The target is a bacterial DUF1844 domain-containing protein, and the binder is a 64-residue minibinder with two helices.

Target sequence: MKSEEVGSKPGSENQADEKLLALDFSTFVLSLSTTALYQMGRVPDPETGAKIEPNRVIAQQTIDTIEMLREKTRGNLEPDEAKLIDSLLYELRLQFVEPAD

Starting binder: SNKELFKEALLDNLEYFEKQAIYKKYKKNGASTEEEKKEIKKKWKEKYKVIQKEYKEFFKELDN

This is the structural model for those sequences.
Amino acid sequence: MKSEEVGSKPGSENQADEKLLALDFSTFVLSLSTTALYQMGRVPDPETGAKIEPNRVIAQQTIDTIEMLREKTRGNLEPDEAKLIDSLLYELRLQFVEPAD
Amino acid sequence: SNKELFKEALLDNLEYFEKQAIYKKYKKNGASTEEEKKEIKKKWKEKYKVIQKEYKEFFKELDN
């Protein structure tokens, strides 16, 4: 137990295991993208491993949410963030319209 | 390319989920010793390898 009692110990490999990692813009948008894919039935839930039948209404709502975030953040994203959200939206829209079988 | 960025970003985000899930399991199970944490971490990492493999199977479909 005791090697983690000092959460700020230098070089500790335990720090990521001992607290919640901070959520940043990229991770948030990626989590929404994963959710959209899960609602499309393309991938399992990253937390539980469960799969569902596709729910296109909710998947579309999730994609629309990501698009709204892109609009609300226009001009305020770092280049890598802007490139990421553009790429995620592009691929998600392709997957949404792709024939599923 | 957009597809490669998409794949790599999703895999990196799975690592984020794995770390968050391990931490939450420590708290939920009241894990306070290194042995308790190590056992939870091992069990969750094995489950996560299965999840990651399924994501990689989806990525192969994107290449077709």

The site combines a largely nonpolar helical surface (target L30, T34, L37, L84 and L88, bordered by E91) with two flanking stretches, A16–L23 and R42–K51. No binding has been measured, and all structures and outcomes described here are computational predictions. Each step introduces mutations into the parent, the best design up to that point.

## Step 1: E34→D + K41→R + K47→R + Y55→R

When these mutations are introduced, predicted binding is greatly weakened. In the parent's second helix, Y55 lies against target T34, V43 and P44 and hydrogen-bonds to the P44 backbone. Binder K41 pairs with target D17, K47 bonds to the target T48 backbone, and E34 has no stable partner. Arginine may suit the mostly nonpolar surroundings of Y55 poorly, but the variant has no reliable pose and the effects cannot be separated.

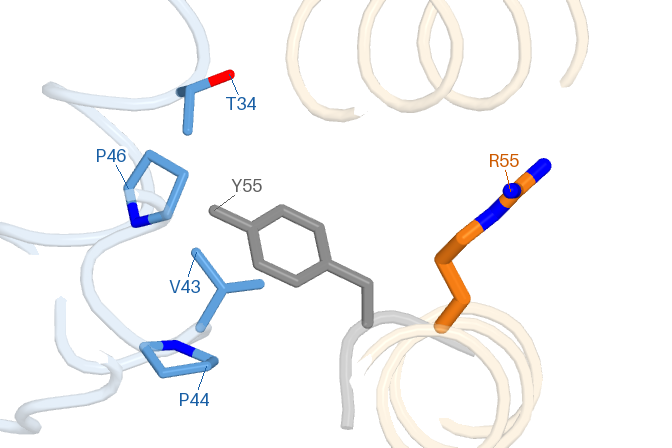
Binder Y55→R overlaid on the parent's pose near target T34, V43, P44 and P46, with the old side chain gray, the new one orange and target residues blue. Here and below, any dashes link polar atoms that lie close in one sampled model; the discussion ignores those that don't recur across predictions.

## Step 2: K41→R

In the presence of K41→R alone, modelled binding appears sharply diminished. The lysine in helix 2 forms a salt bridge with target D17, whereas the variant cannot be placed with confidence. Arginine retains the positive charge and could in principle make the same pairing, so the contacts do not explain the loss.

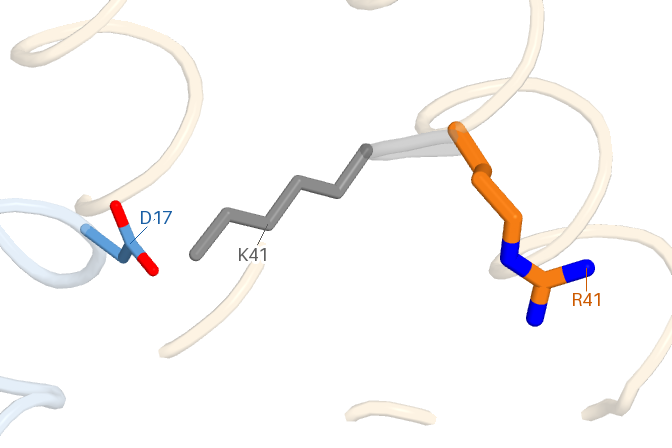
Binder K41→R overlaid on the parent's pose beside target D17.

## Step 3: N13→F

Against the target, N13→F is predicted to be a large regression from the parent. N13, in helix 1, rests against target L30. Phenylalanine is bulkier but is a chemically reasonable neighbor for leucine. No dependable complex emerges in this background, and the original contact offers no clear reason.

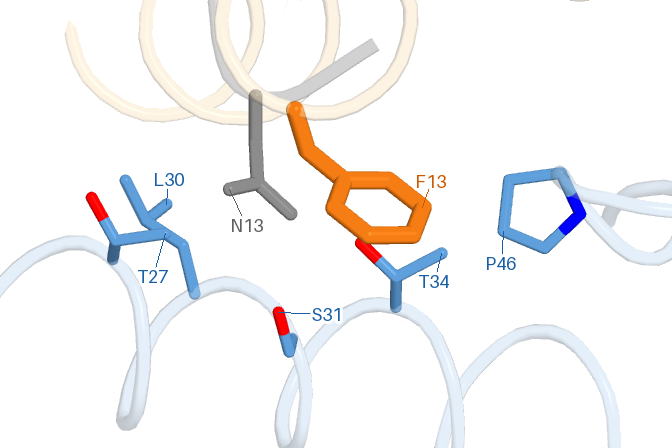
Binder N13→F overlaid on the parent's pose among target T27, L30, S31, T34 and P46.

## Step 4: A9→V

When A9→V is introduced, predicted binding is much weaker. A9 lies one helical turn before N13 and also touches target L30. Valine adds branched bulk and favors a helix less than alanine does. Either property could account for the uncertain placement of the variant.

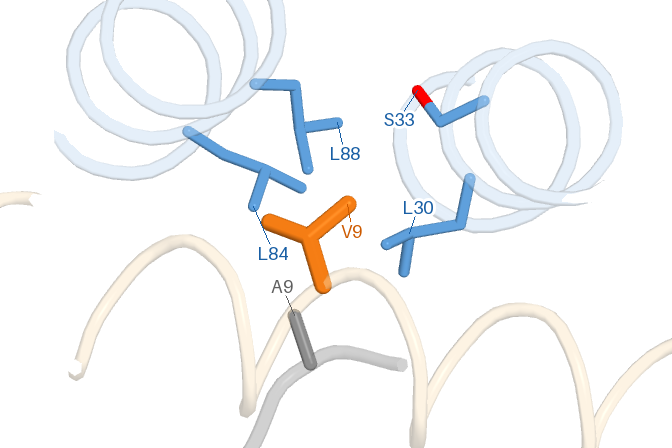
Binder A9→V overlaid on the parent's pose near target L30, S33, L84 and L88.

## Step 5: F6→L + L10→A + K37→Q + Y48→F

With these mutations present, computed binding appears greatly reduced, and the binding mode is unresolved. Parent F6 nestles among target L37, L88, E91 and L92, and binder L10 also meets L37. In helix 2, K37 pairs with target E18 and Y48 only grazes P46. Shrinking both F6 and L10 plausibly underfills the leucine-rich surface, although the loss of the K37 charge may also contribute.

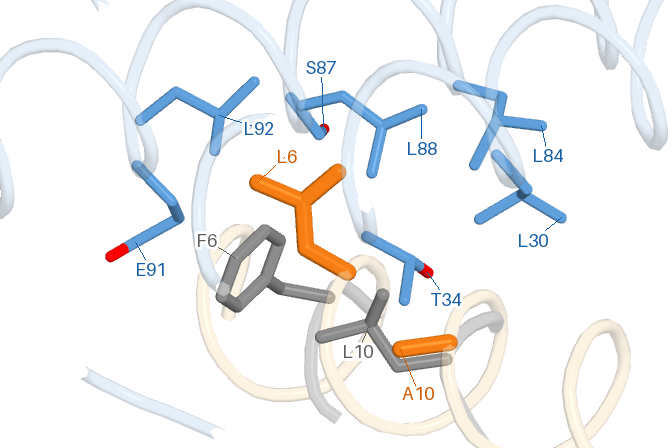
Binder F6→L + L10→A overlaid on the parent's pose near target L30, T34, L84, L88, E91 and L92.

## Step 6: K3→V + L10→F + L14→P + I51→L

This combination is a large predicted setback relative to the parent. Binder K3 makes a backbone hydrogen bond with target E91, L10 touches L37, L14 brushes P46, and I51 sits against P46 and G49. The variant yields no trustworthy pose. Proline at position 14 removes a backbone hydrogen-bond donor in mid-helix, making it a likely cause, though it is not tested alone.

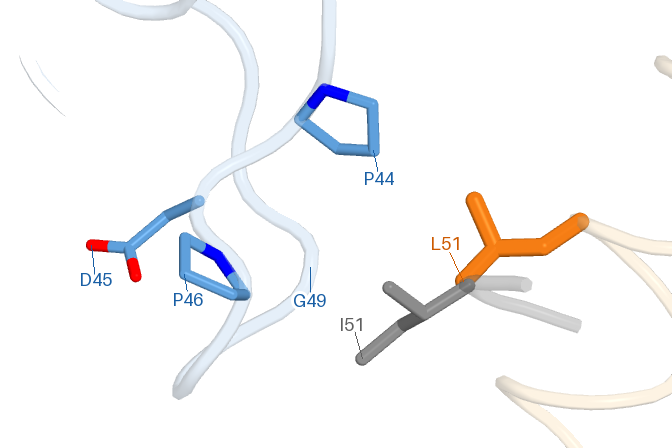
Binder I51→L overlaid on the parent's pose near target P44, D45, P46 and G49.

## Step 7: K3→R

When K3→R is introduced, predicted binding is improved. Near the start of helix 1, K3 engages target E91 only through a backbone hydrogen bond. R3 instead lies along E91 and forms a salt bridge with it, probably helped by the reach and multiple hydrogen-bond donors of its guanidinium group. The gain comes despite the loss of a hydrogen bond from binder Y16 to the target L21 backbone. This variant becomes the parent.

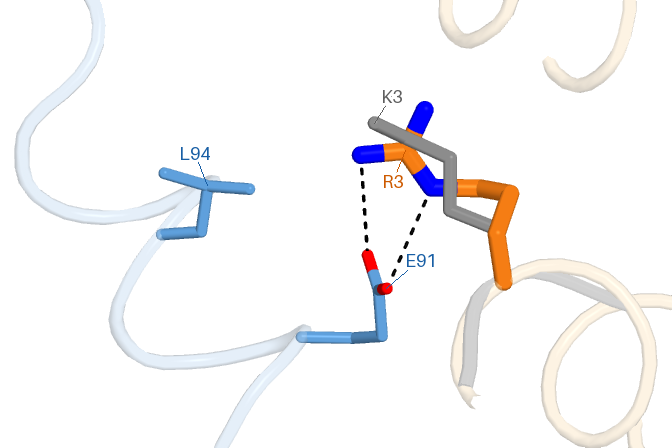
Binder K3→R beside target E91 and L94.

## Step 8: L10→K + Y16→H + Y26→N + Y55→S

In the presence of these mutations, modelled binding appears severely diminished. Parent L10 touches target T34 and L37, while Y16 covers L21 and T27. Binder Y26 hydrogen-bonds to target D17 and touches E18, and Y55 lies against T34, V43 and P44. Replacing the tyrosines with smaller polar residues and placing a charge at position 10 probably strips nonpolar contact from several regions at once. No convincing pose remains.

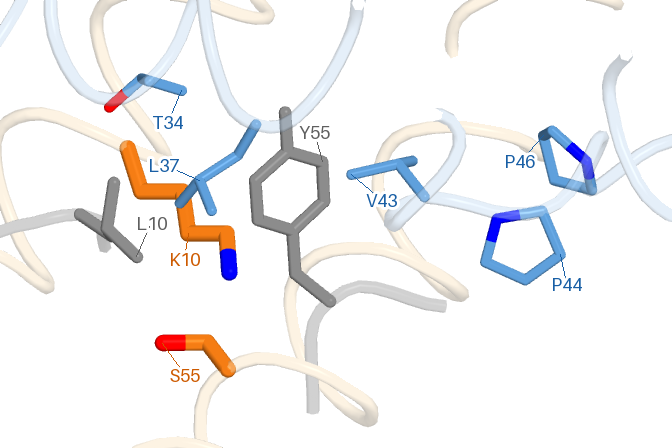
Binder Y55→S + L10→K near target T34, L37, V43, P44 and P46.

## Step 9: N13→P

Relative to the parent, N13→P is a major regression in predicted binding. The asparagine touches target L30 from the middle of helix 1, while the proline variant has no well-defined position on the target. Proline may distort the helix that aligns the neighboring contact residues.

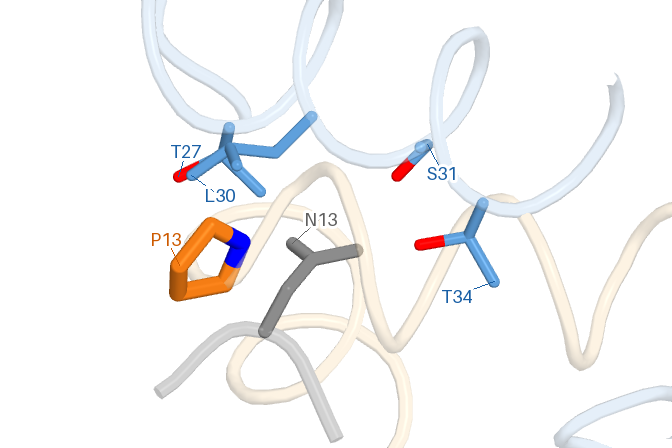
Binder N13→P overlaid on the parent's pose near target T27, L30, S31 and T34.

## Step 10: F6→G + A9→S + Y23→N + K24→R

When this set is introduced, computed binding is greatly weakened and the pose becomes unreliable. In the parent, F6 meets target L37, L88 and E91, and A9 meets L30. Farther along helix 1, Y23 lies across target D17–L20 and K24 pairs with E47. Arginine preserves the charge at position 24, so removing the aromatic rings and adding a hydroxyl beside L30 are the more plausible causes.

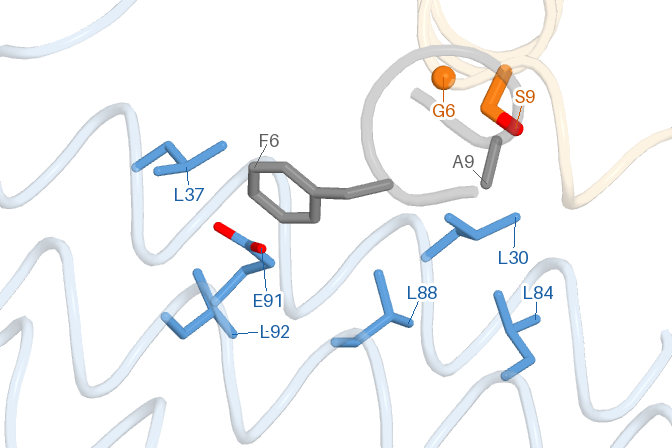
Binder F6→G + A9→S overlaid on the parent's pose near target L30, L37, L84, L88, E91 and L92.

## Step 11: F6→K

With F6→K present, predicted binding appears far weaker. The phenyl ring contacts target L37, L88 and E91, and no secure arrangement is found for the lysine variant. Although lysine could pair with E91, it lacks the ring's broad nonpolar face, which the target leucines seem to favor.

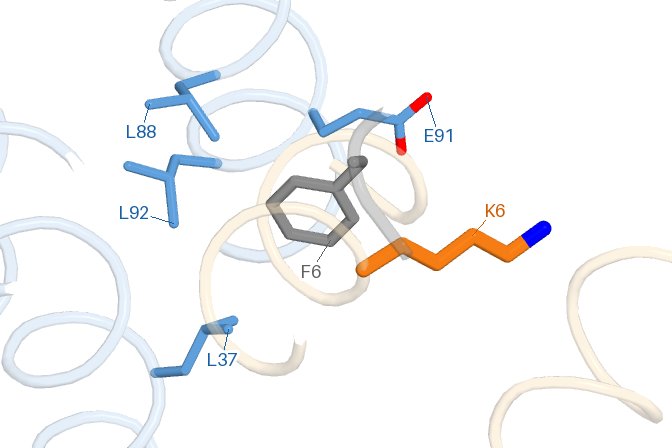
Binder F6→K overlaid on the parent's pose among target L37, L88, E91 and L92.

## Step 12: F6→P

Against the target, F6→P is also predicted to fall far below the parent, with no credible pose. Proline cannot span target L37, L88 and E91 as the phenyl ring does, and it may disturb helix 1. Every replacement tried at position 6 removes the aromatic ring, which suggests a shared explanation.

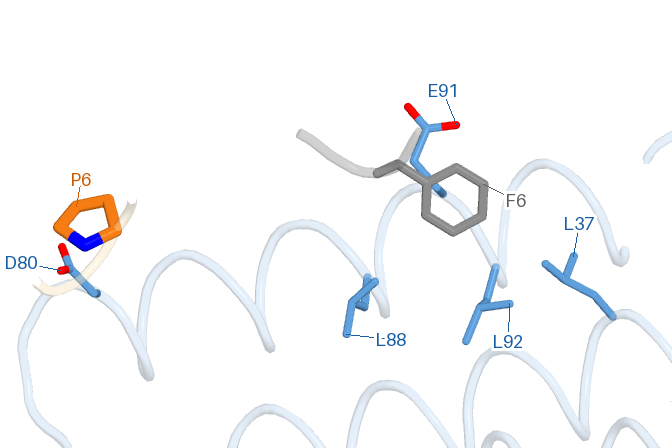
Binder F6→P overlaid on the parent's pose near target L37, D80, L88, E91 and L92.

## Step 13: N2→S + N13→F + K24→R + K41→R

When these mutations are introduced together, predicted binding is improved. Whereas N13 touches only target L30, F13 spreads across T27, L30, S31 and T34. Binder R24 keeps the salt bridge to target E47, and binder K25 gains one with the same glutamate. Other contacts recede: S2 only skims target S87, Y90 and E91, where N2 rests against S87, and both R41 and I22 of the binder are now out of steady contact with target D17.

The broader coverage by F13 is a plausible benefit, but no mutation can be credited individually. Indeed, N13→F and K41→R each score poorly alone in the starting binder, which lacks R3. Their effects evidently depend on the surrounding sequence, in a way the contacts do not explain. All four mutations are carried into the new parent.

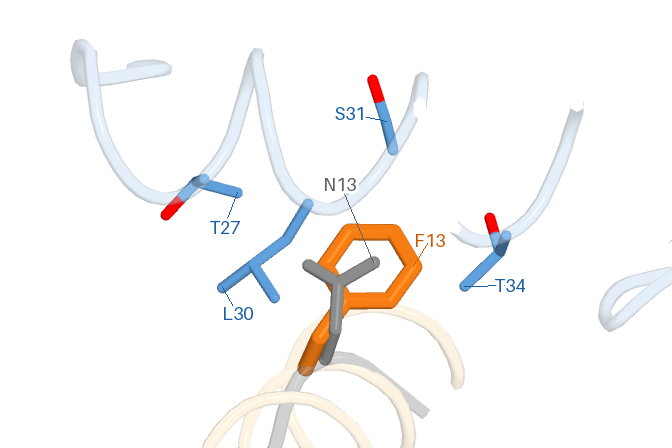
Binder N13→F against target T27, L30, S31 and T34.

## Step 14: Q20→N

In the presence of Q20→N, modelled binding appears strongly diminished. Q20, in helix 1, lies against target L20 and L21 and hydrogen-bonds to the L21 backbone. Asparagine retains the amide but is one methylene shorter, so it may fail to reach that backbone. The variant's pose is too uncertain to confirm this.

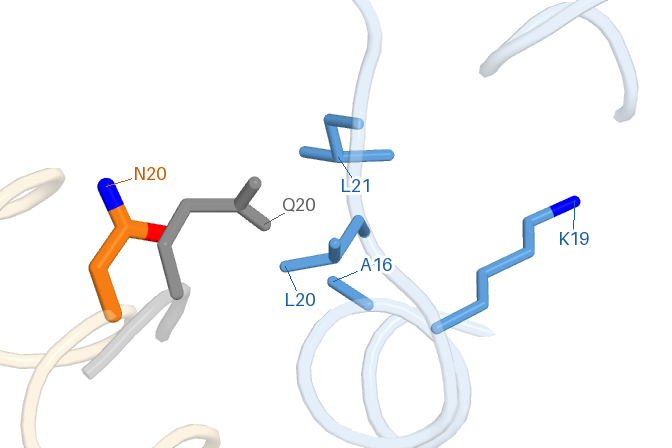
Binder Q20→N overlaid on the parent's pose near target A16, K19, L20 and L21.

## Step 15: K19→I + Y23→Q + R41→K + K47→S

This set is a large predicted regression from the parent and gives no settled complex. Binder K19 touches target A16, Y23 covers target D17–L20, and K47 touches T48 and bonds to its backbone. Binder R41, which reverts to the starting lysine, has no persistent partner. Losing the Y23 ring and the reach of K47 could weaken both flanks of the site, though neither is isolated here.

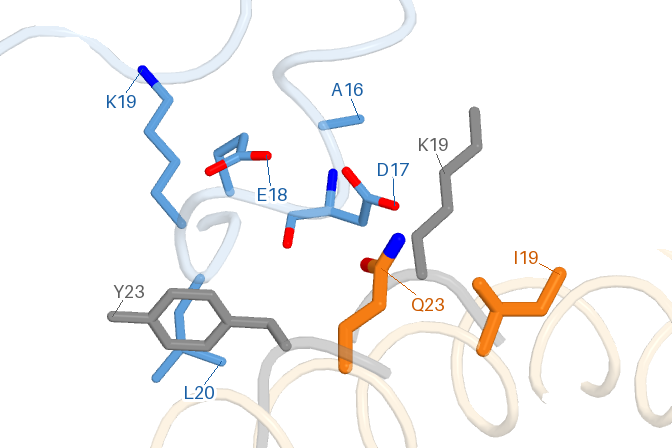
Binder Y23→Q + K19→I overlaid on the parent's pose along target A16–L20.

## Step 16: F17→L + K19→Y + I22→Q + F58→Y

When these mutations are introduced, predicted binding drops steeply. Parent F17 rests against target P46 and E47, K19 touches A16, and I22 makes no lasting contact. In helix 2, F58 sits among target L37, R42, V43 and Q95. Leucine may cover P46 less well than a flat ring, and a hydroxyl at position 58 may be hard to accommodate. Without a reliable pose, the cause remains open.

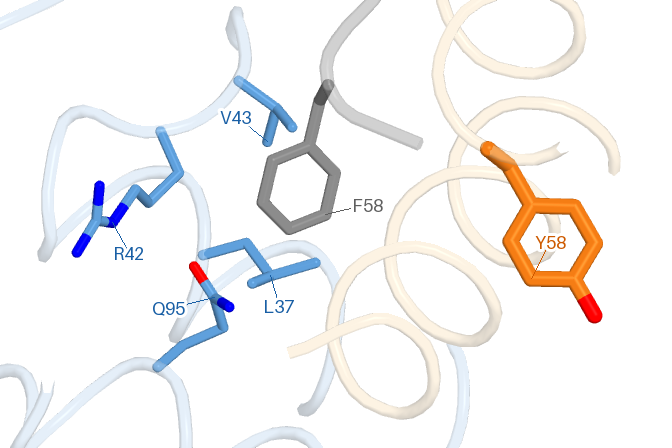
Binder F58→Y overlaid on the parent's pose among target L37, R42, V43 and Q95.

## Step 17: K37→N

With K37→N present, computed binding appears greatly diminished, and the binder's placement is doubtful. K37 pairs with target E18 in the starting design but has no stable contact in this parent, so direct contacts do not explain the result. Asparagine may destabilize helix 2 or remove a longer-range attraction to the acidic target.

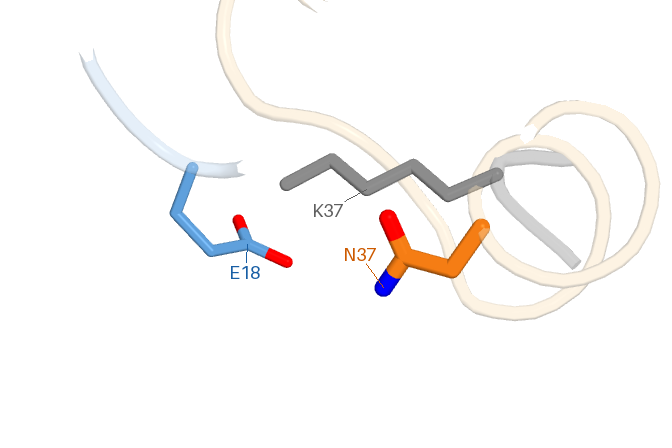
Binder K37→N overlaid on the parent's pose near target E18.

## Step 18: Y23→D

Against the target, Y23→D is predicted to be much worse than the parent. The tyrosine lies across target D17, E18, K19 and L20, whereas the variant has no dependable pose. All replacements tried here give up that broad ring, and aspartate may additionally be repelled by D17 and E18.

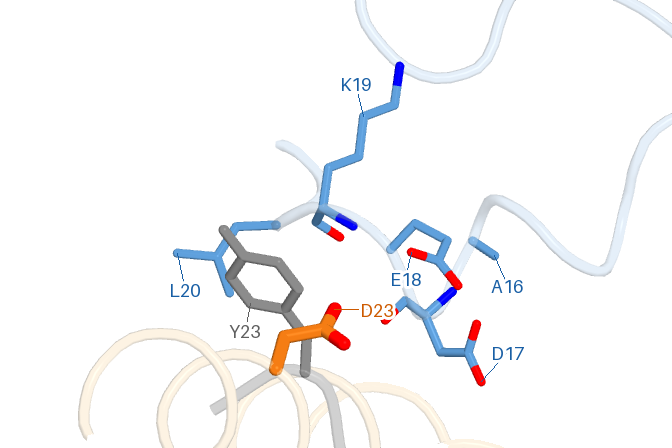
Binder Y23→D overlaid on the parent's pose along target A16–L20.

## The best design and what the predictions favor

The best design comes from step 13 and carries N2→S + K3→R + N13→F + K24→R + K41→R. Its interface is modelled with confidence, and its predicted binding is far better than that of the starting binder.

Final binder: SSRELFKEALLDFLEYFEKQAIYRKYKKNGASTEEEKKEIRKKWKEKYKVIQKEYKEFFKELDN

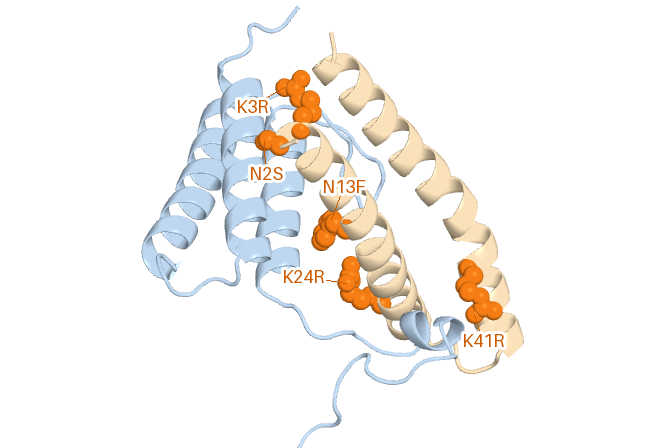
The whole final complex, with the target pale blue, the binder pale orange and side chains that differ from the start as orange spheres.

The predictions favor a nonpolar face on helix 1 against the target's helices, with F6 at target L88 and E91 and a small alanine at position 9 beside L30. Binder L10 and F13 extend this face, although phenylalanine at 13 is favored only in the combination of step 13. On one flank, the full length of Q20 reaches the target L21 backbone and the Y23 ring covers D17–L20. On the other, binder F17, I51, Y55 and F58 enclose the target R42–G49 loop, though these positions are changed only in groups.

Positive side chains suit the bordering glutamates. Arginine at position 3, paired with target E91, is the only isolated predicted gain, while binder R24 and K25 pair with E47. The predictions disfavor proline in helix 1, loss of the rings at 6 and 23, valine at 9, and shortening of Q20 or K37. Even a conservative exchange can change the modelled outcome sharply, so each mutation is best judged in the sequence that will carry it.